Shaping a minibinder against ribosomal protein bS6

A binder to this site must cover a greasy patch of beta sheet while accommodating the charged side chains around its rim. The target is the small ribosomal subunit protein bS6 from Verrucomicrobiota, and the binder is a 70-residue miniprotein that meets it with its first helix and last strand. Every structure here, and every gain or loss in binding, is a computational estimate rather than a measurement.

Target sequence: MKRYEALFILEPPAKEDGLKETLDKISAEIASAGGKVETVQKMDKRNFSRVADRKHSSGQYVNIIFESQPAALEQLKHRFAMNPEVFRILFCKAAAPKPVAAA

Starting binder: GYVPYRVRFKDKDGNILFTADIEVPASELTNANILAAILDALVAHGPEKIKTVRLEQGKDPKILPVYDSN

Each trial mutates the baseline, the best design so far. Mutated residues always belong to the binder, and the residues they touch belong to the target.

The first trial examines leucine in place of Ala32, methionine in place of Ile34, proline in place of Gly46 and phenylalanine in place of Tyr67. Helical Ala32 touches target Glu5, Met43 and Asn63, Ile34 has no steady partner, Gly46's backbone hydrogen-bonds to Arg88, and Tyr67 lies against Phe91. Predicted binding is greatly diminished. No reliable pose emerges, so the cause is unclear.

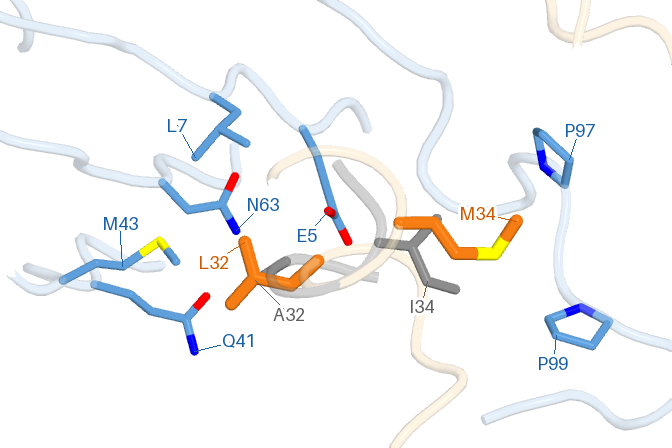
Leucine at 32 and methionine at 34 with target Glu5, Met43 and Asn63; old side chains are gray, new ones orange and target residues blue. In every panel, a dashed line is a polar contact in that particular model; the description keeps to bonds found in a majority of the models.

Next come tyrosine in place of Asn31, which hydrogen-bonds to target Glu5, and lysine in place of Leu55, which has no steady partner. Introducing them sharply decreases predicted affinity. Again the binder finds no convincing placement, and neither mutation can be singled out.

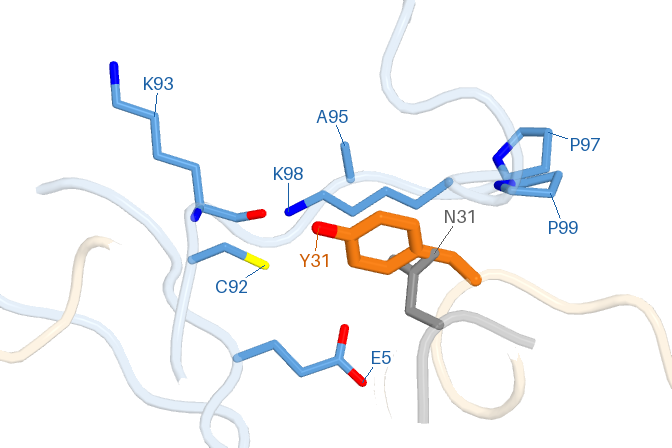
Tyrosine at 31, overlaid on the earlier pose, with target Glu5, Cys92 and Lys93.

The third trial puts methionine in place of Leu39, a helix residue resting on target Leu7, Ile9, Arg88 and Leu90. This variant is predicted to bind more tightly and becomes the baseline. Methionine keeps those partners and adds Tyr61 and Ile89, probably because its longer, flexible chain follows the sheet more closely than branched leucine.

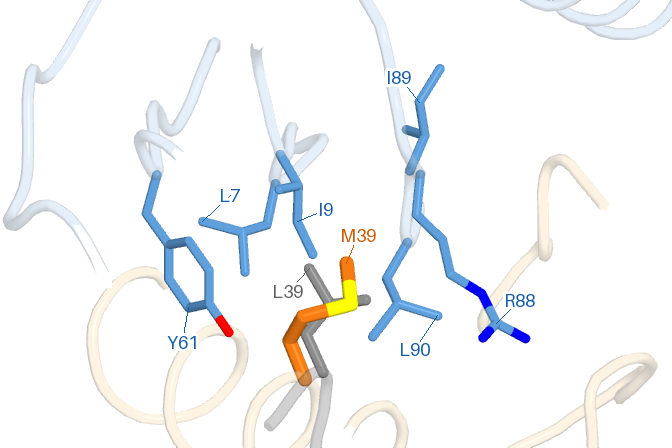
Methionine at 39 among target Leu7, Ile9, Tyr61 and Leu90.

Next are valine in place of Asn31, aspartate in place of Pro65, methionine in place of Ser69 and isoleucine in place of Asn70. Asn31 bonds to target Glu5 and Ser69 to Ile89's backbone, while the other two only graze the target. The predicted call is better, and all four are kept. Val31 still touches Glu5, while Met69 and Ile70 reach Lys77 and Phe80 on a target helix. The added nonpolar burial may explain the gain.

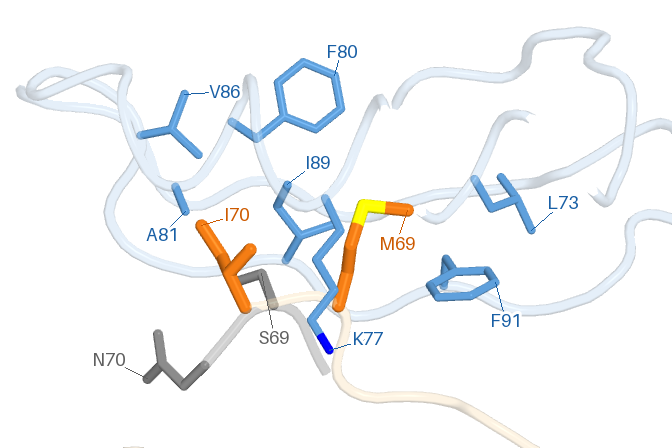
Methionine at 69 and isoleucine at 70 beside target Lys77, Phe80 and Ile89.

Here aspartate in place of Gly58, lysine in place of Asp60, valine in place of Asp68 and asparagine in place of Ile70 are examined. The first two are loop residues without steady partners, Asp68 forms a salt bridge with target Arg88, and Ile70 touches the target helix. Predicted binding is enhanced, giving a new baseline. None of the new residues makes steady contact, but the pose shifts, and the binder's backbone gains hydrogen bonds to target Arg88 and Arg50. The benefit may be indirect.

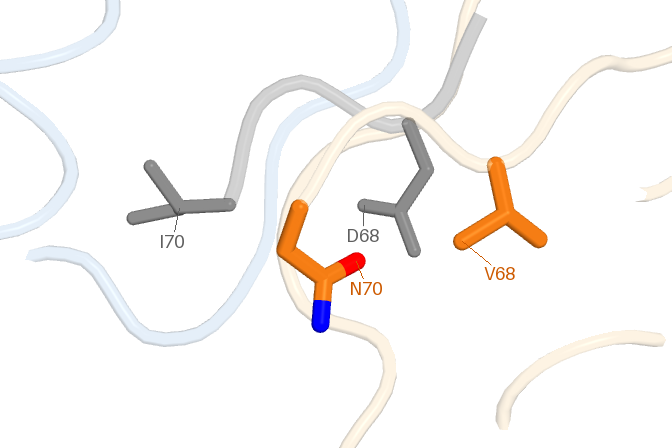
Valine at 68 and asparagine at 70, with the old binder overlaid on the new pose.

The sixth trial puts threonine in place of Ile38, which touches target Leu90, and glutamate in place of Leu55, which in this pose pairs with Phe91's backbone and touches Cys92. Introducing them greatly decreases predicted affinity. Thr38 still meets Leu90, but Glu55 loses contact and the binder moves. Polar groups may suit this greasy strand poorly.

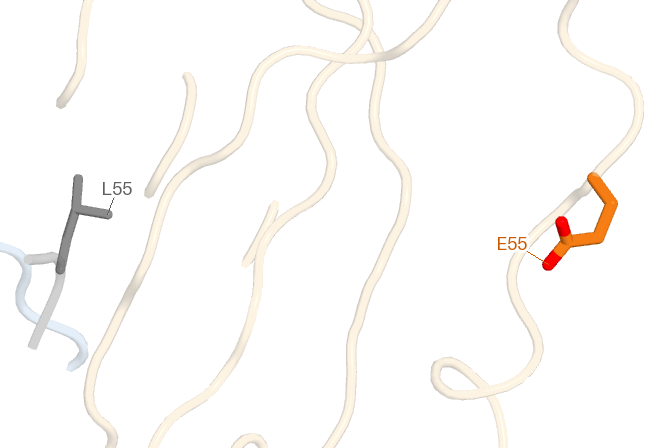
Glutamate at 55, with the old binder overlaid on the new pose.

On the helix, the next trial puts valine in place of Ile38, asparagine in place of Asp40, glutamine in place of Leu42 and serine in place of Ala44. The originals respectively touch target Leu90, Arg46 and Tyr61, Arg88, and Arg50. This variant is predicted to bind more loosely. The pose shifts, Val38 and Gln42 lose contact, and neutral Asn40 cannot keep the salt bridge to Arg46. New hydrogen bonds to the target's backbone apparently do not compensate.

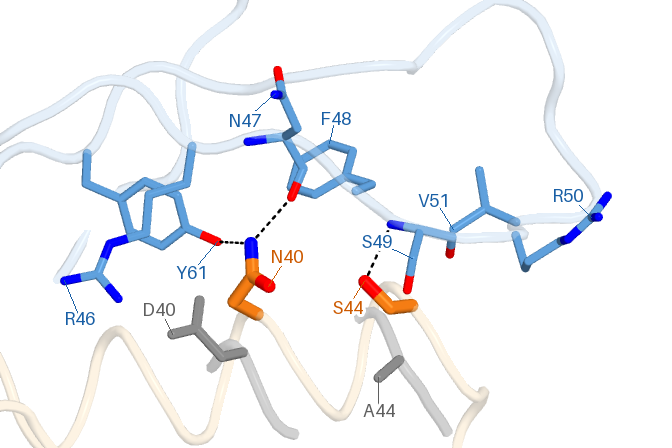
Asparagine at 40 and serine at 44 near target Arg46, Asn47 and Ser49.

Next come glutamate in place of Asp40, valine in place of Leu42, tyrosine in place of Lys51 and glutamate in place of Gln57. Asp40 bonds to target Arg46 and Tyr61, Leu42 to Arg88, Lys51 to the backbone of Ala81, Val86 and Ile89, and Gln57 to Lys93. The predicted call is worse. Glu40 keeps the salt bridge but loses Tyr61, and although Tyr51 and Glu57 find new partners, the shifted helix gives up packing on target Met43 and Asn63, a plausible cost.

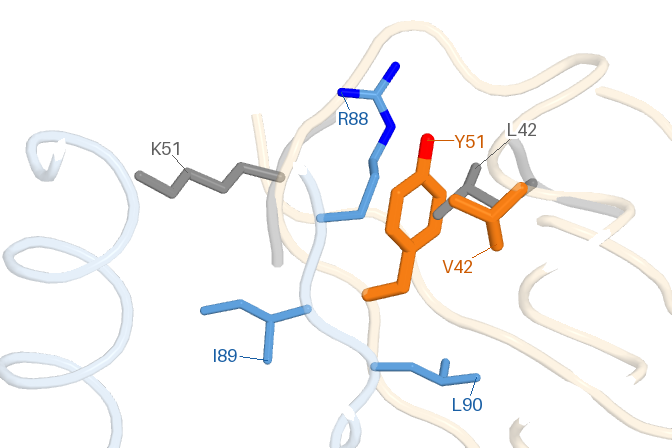
Tyrosine at 51 and valine at 42 near target Arg88, Ile89 and Leu90, with the old binder overlaid on the new pose.

Here two loop mutations are examined: aspartate in place of Pro47, whose backbone bonds to target Arg88, and lysine in place of Gln57, which touches Cys92 and Lys93. Predicted binding is enhanced, and both are carried forward. Asp47 keeps the backbone bond and Lys57 retains only Cys92, so the contacts do not explain the gain.

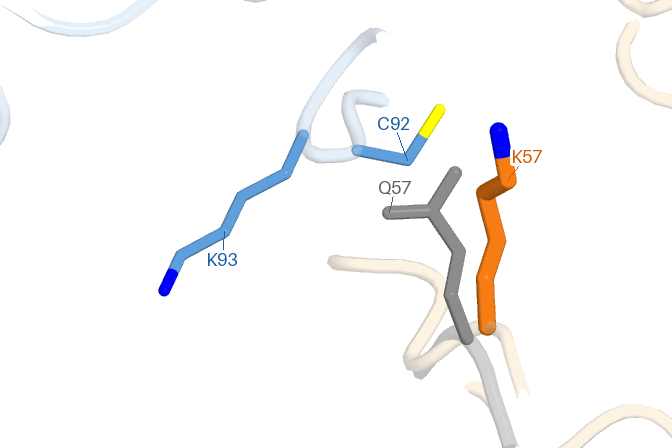
Lysine at 57 beside target Cys92 and Lys93.

The tenth trial puts alanine in place of Val7, glycine in place of Lys59, threonine in place of Lys62 and aspartate in place of Ile63, none of which steadily touches the target. Introducing them increases predicted affinity, making this the baseline. The replacements also lack contacts, but the pose shifts, bringing binder Leu64 onto target Cys92 and Val66 onto Leu90. They may help by reseating the last strand.

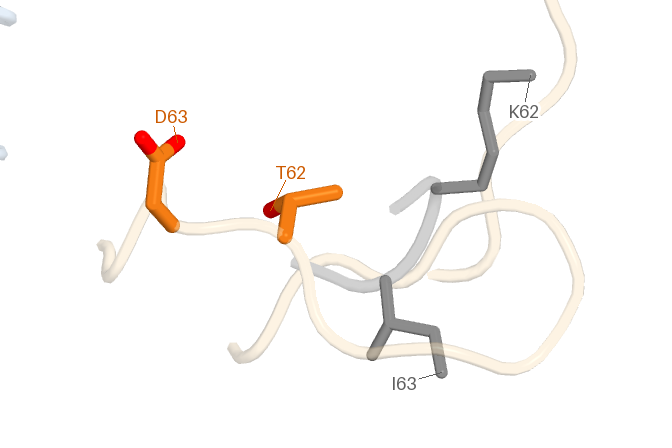
Aspartate at 63 and threonine at 62, with the old binder overlaid on the new pose.

Next are leucine in place of Ala32, which sits against target Glu5, Met43 and Asn63, and alanine in place of Leu42, which covers Arg88 and Leu90. This variant is predicted to bind more loosely. Leu32 reaches Gln41 but loses the backbone bond to Glu5, while Ala42 only brushes Arg88. Crowding at one spot or a gap at the other could be responsible.

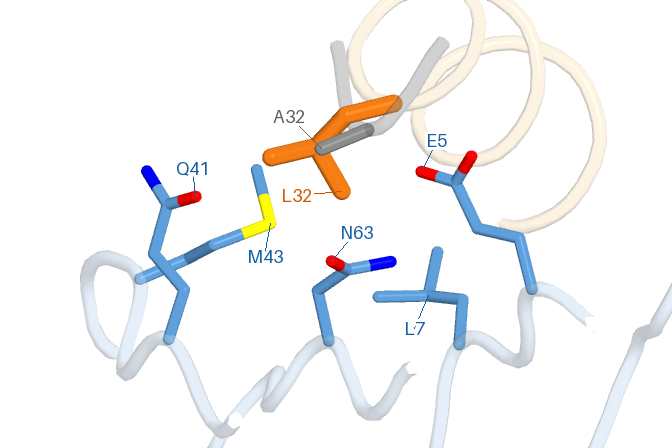
Leucine at 32 near target Glu5, Gln41, Met43 and Asn63.

The twelfth trial puts tryptophan in place of Val31, asparagine in place of Ala32, methionine in place of Asp65 and methionine in place of Val66. The first two touch target Glu5, Asp65 grazes the sheet, and Val66 touches Leu90. The predicted call is worse. Trp31 and Asn32 make hydrogen bonds and Met66 spreads further, but binder Leu35 loses target Leu7 and Cys92, suggesting that added bulk lifts the helix.

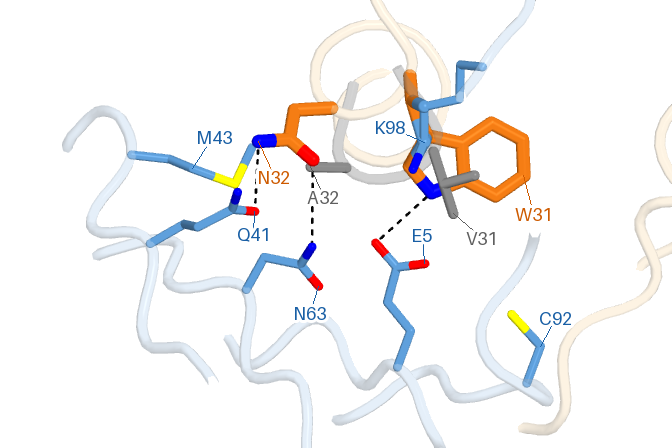
Tryptophan at 31 and asparagine at 32 near target Glu5, Gln41 and Asn63.

Here valine in place of Ala7, leucine in place of Met39, aspartate in place of Val68 and leucine in place of Met69 are examined. Ala7 has no partner, Met39 spans the sheet, Val68 touches target Leu90, and Met69 reaches Phe80. Predicted binding is greatly diminished. Asp68 restores the Arg88 salt bridge, but Leu39 loses Ile89 and Leu69 loses Phe80, consistent with methionine's reach mattering.

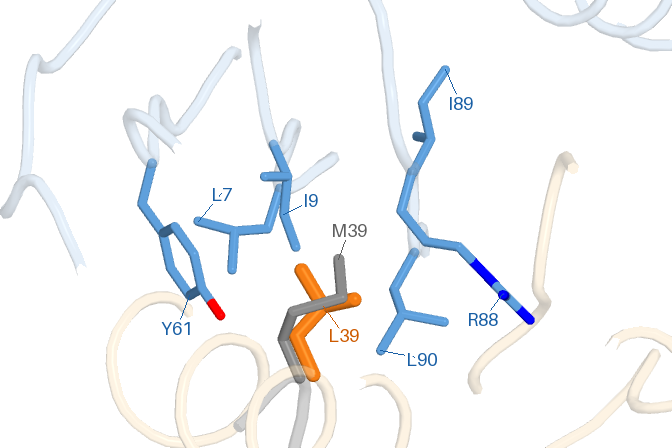
Leucine at 39 among target Leu7, Ile9, Tyr61 and Leu90.

Next is tryptophan in place of Met39, whose partners include target Leu7, Ile9 and Ile89. Introducing it decreases predicted affinity. The ring gains Phe48 and a hydrogen bond to Tyr61 but loses Leu7 and Ile89, and neighboring helix contacts slip. It is probably too bulky and rigid.

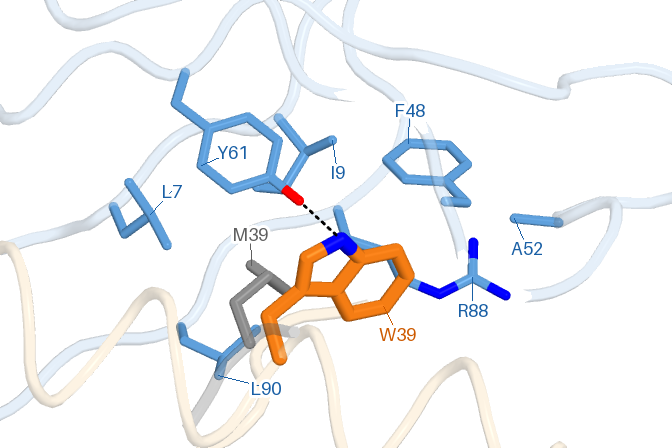
Tryptophan at 39 near target Ile9, Phe48 and Tyr61.

The fifteenth trial puts tyrosine in place of Ala32, valine in place of Leu35, glycine in place of Tyr67 and leucine in place of Val68. The helix pair touches target Glu5 and its neighbors, Tyr67 lies on Phe91, and Val68 on Leu90. This variant is predicted to bind far more loosely. Tyr32 and Val35 both lose Glu5, and Gly67 keeps its backbone pairing without covering Phe91, so both helix and strand probably suffer.

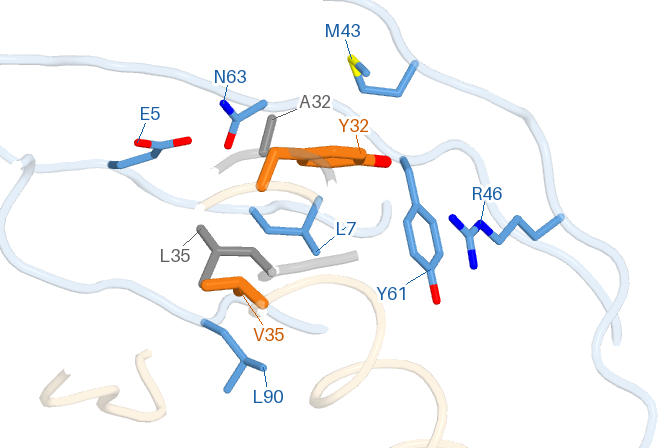
Tyrosine at 32 and valine at 35 near target Glu5, Leu7 and Met43.

Next come phenylalanine in place of Ala32, valine in place of Ile38, alanine in place of Val43 and phenylalanine in place of Ala44. The originals respectively touch target Glu5, Leu90, Phe48 and, faintly, Ala52. The predicted call is much worse. Ala43 loses contact, and Phe32 reaches target Leu7 while binder Met39 loses it, suggesting that the ring wedges the helix away.

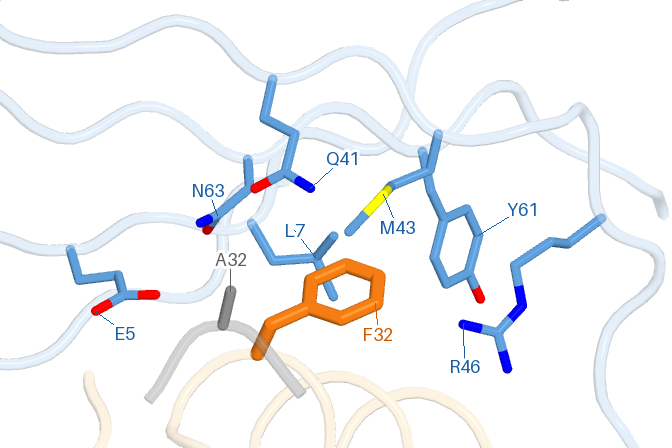
Phenylalanine at 32 near target Leu7, Met43, Tyr61 and Asn63.

Here leucine in place of Ala36, alanine in place of Met39, methionine in place of Leu64 and leucine in place of Asp65 are examined. Ala36 touches target Tyr61, Met39 spans the sheet, Leu64 touches Cys92, and Asp65 grazes it. Predicted binding is diminished. Leu36 adds Met43 and Arg46, but Met64 hardly meets Cys92 and Ala39 keeps only Leu90, probably leaving a central hollow.

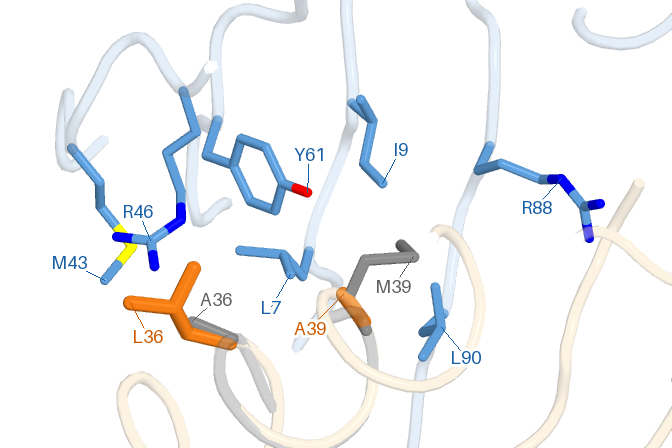
Alanine at 39 and leucine at 36 near target Tyr61, Arg46 and Leu90.

The best design overall comes from the tenth trial and is predicted to bind far better than the start, with a confidently modelled interface.

Final binder: GYVPYRARFKDKDGNILFTADIEVPASELTVANILAAIMDALVAHGDEKIKTVRLEKDGKPTDLDVYVMN

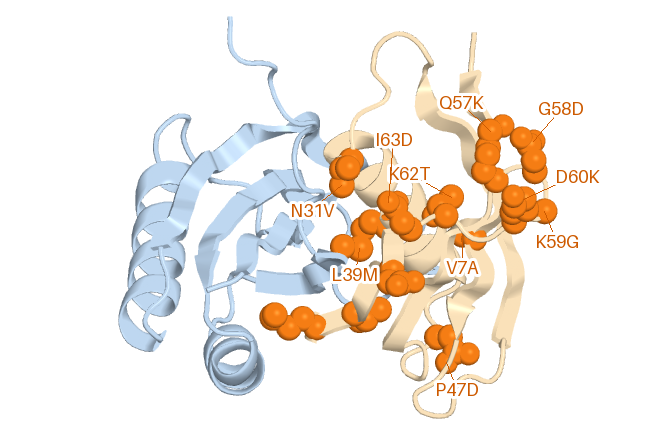
The final complex, with the target pale blue, the binder pale orange and side chains that differ from the start as orange spheres.

The predictions favor a helix laid closely over target Leu7, Ile9, Tyr61 and Leu90. The clearest preference is flexible methionine at binder position 39, which beats leucine and tryptophan in single mutations. The other preferences rest on combined mutations and are less certain. On the binder's helix, they point to small alanine at 32, nonpolar side chains at 35, 38, 42 and 43, and aspartate at 40 to engage target Arg46 and Tyr61. The binder's last strand pairs with the backbone of target Ile89 and Phe91, with Leu64, Val66 and Tyr67 covering the sheet and Met69 reaching target Phe80. The predictions discourage bulk at 32, shrinking the nonpolar contacts, and trading close packing for hydrogen bonds or salt bridges at the rim.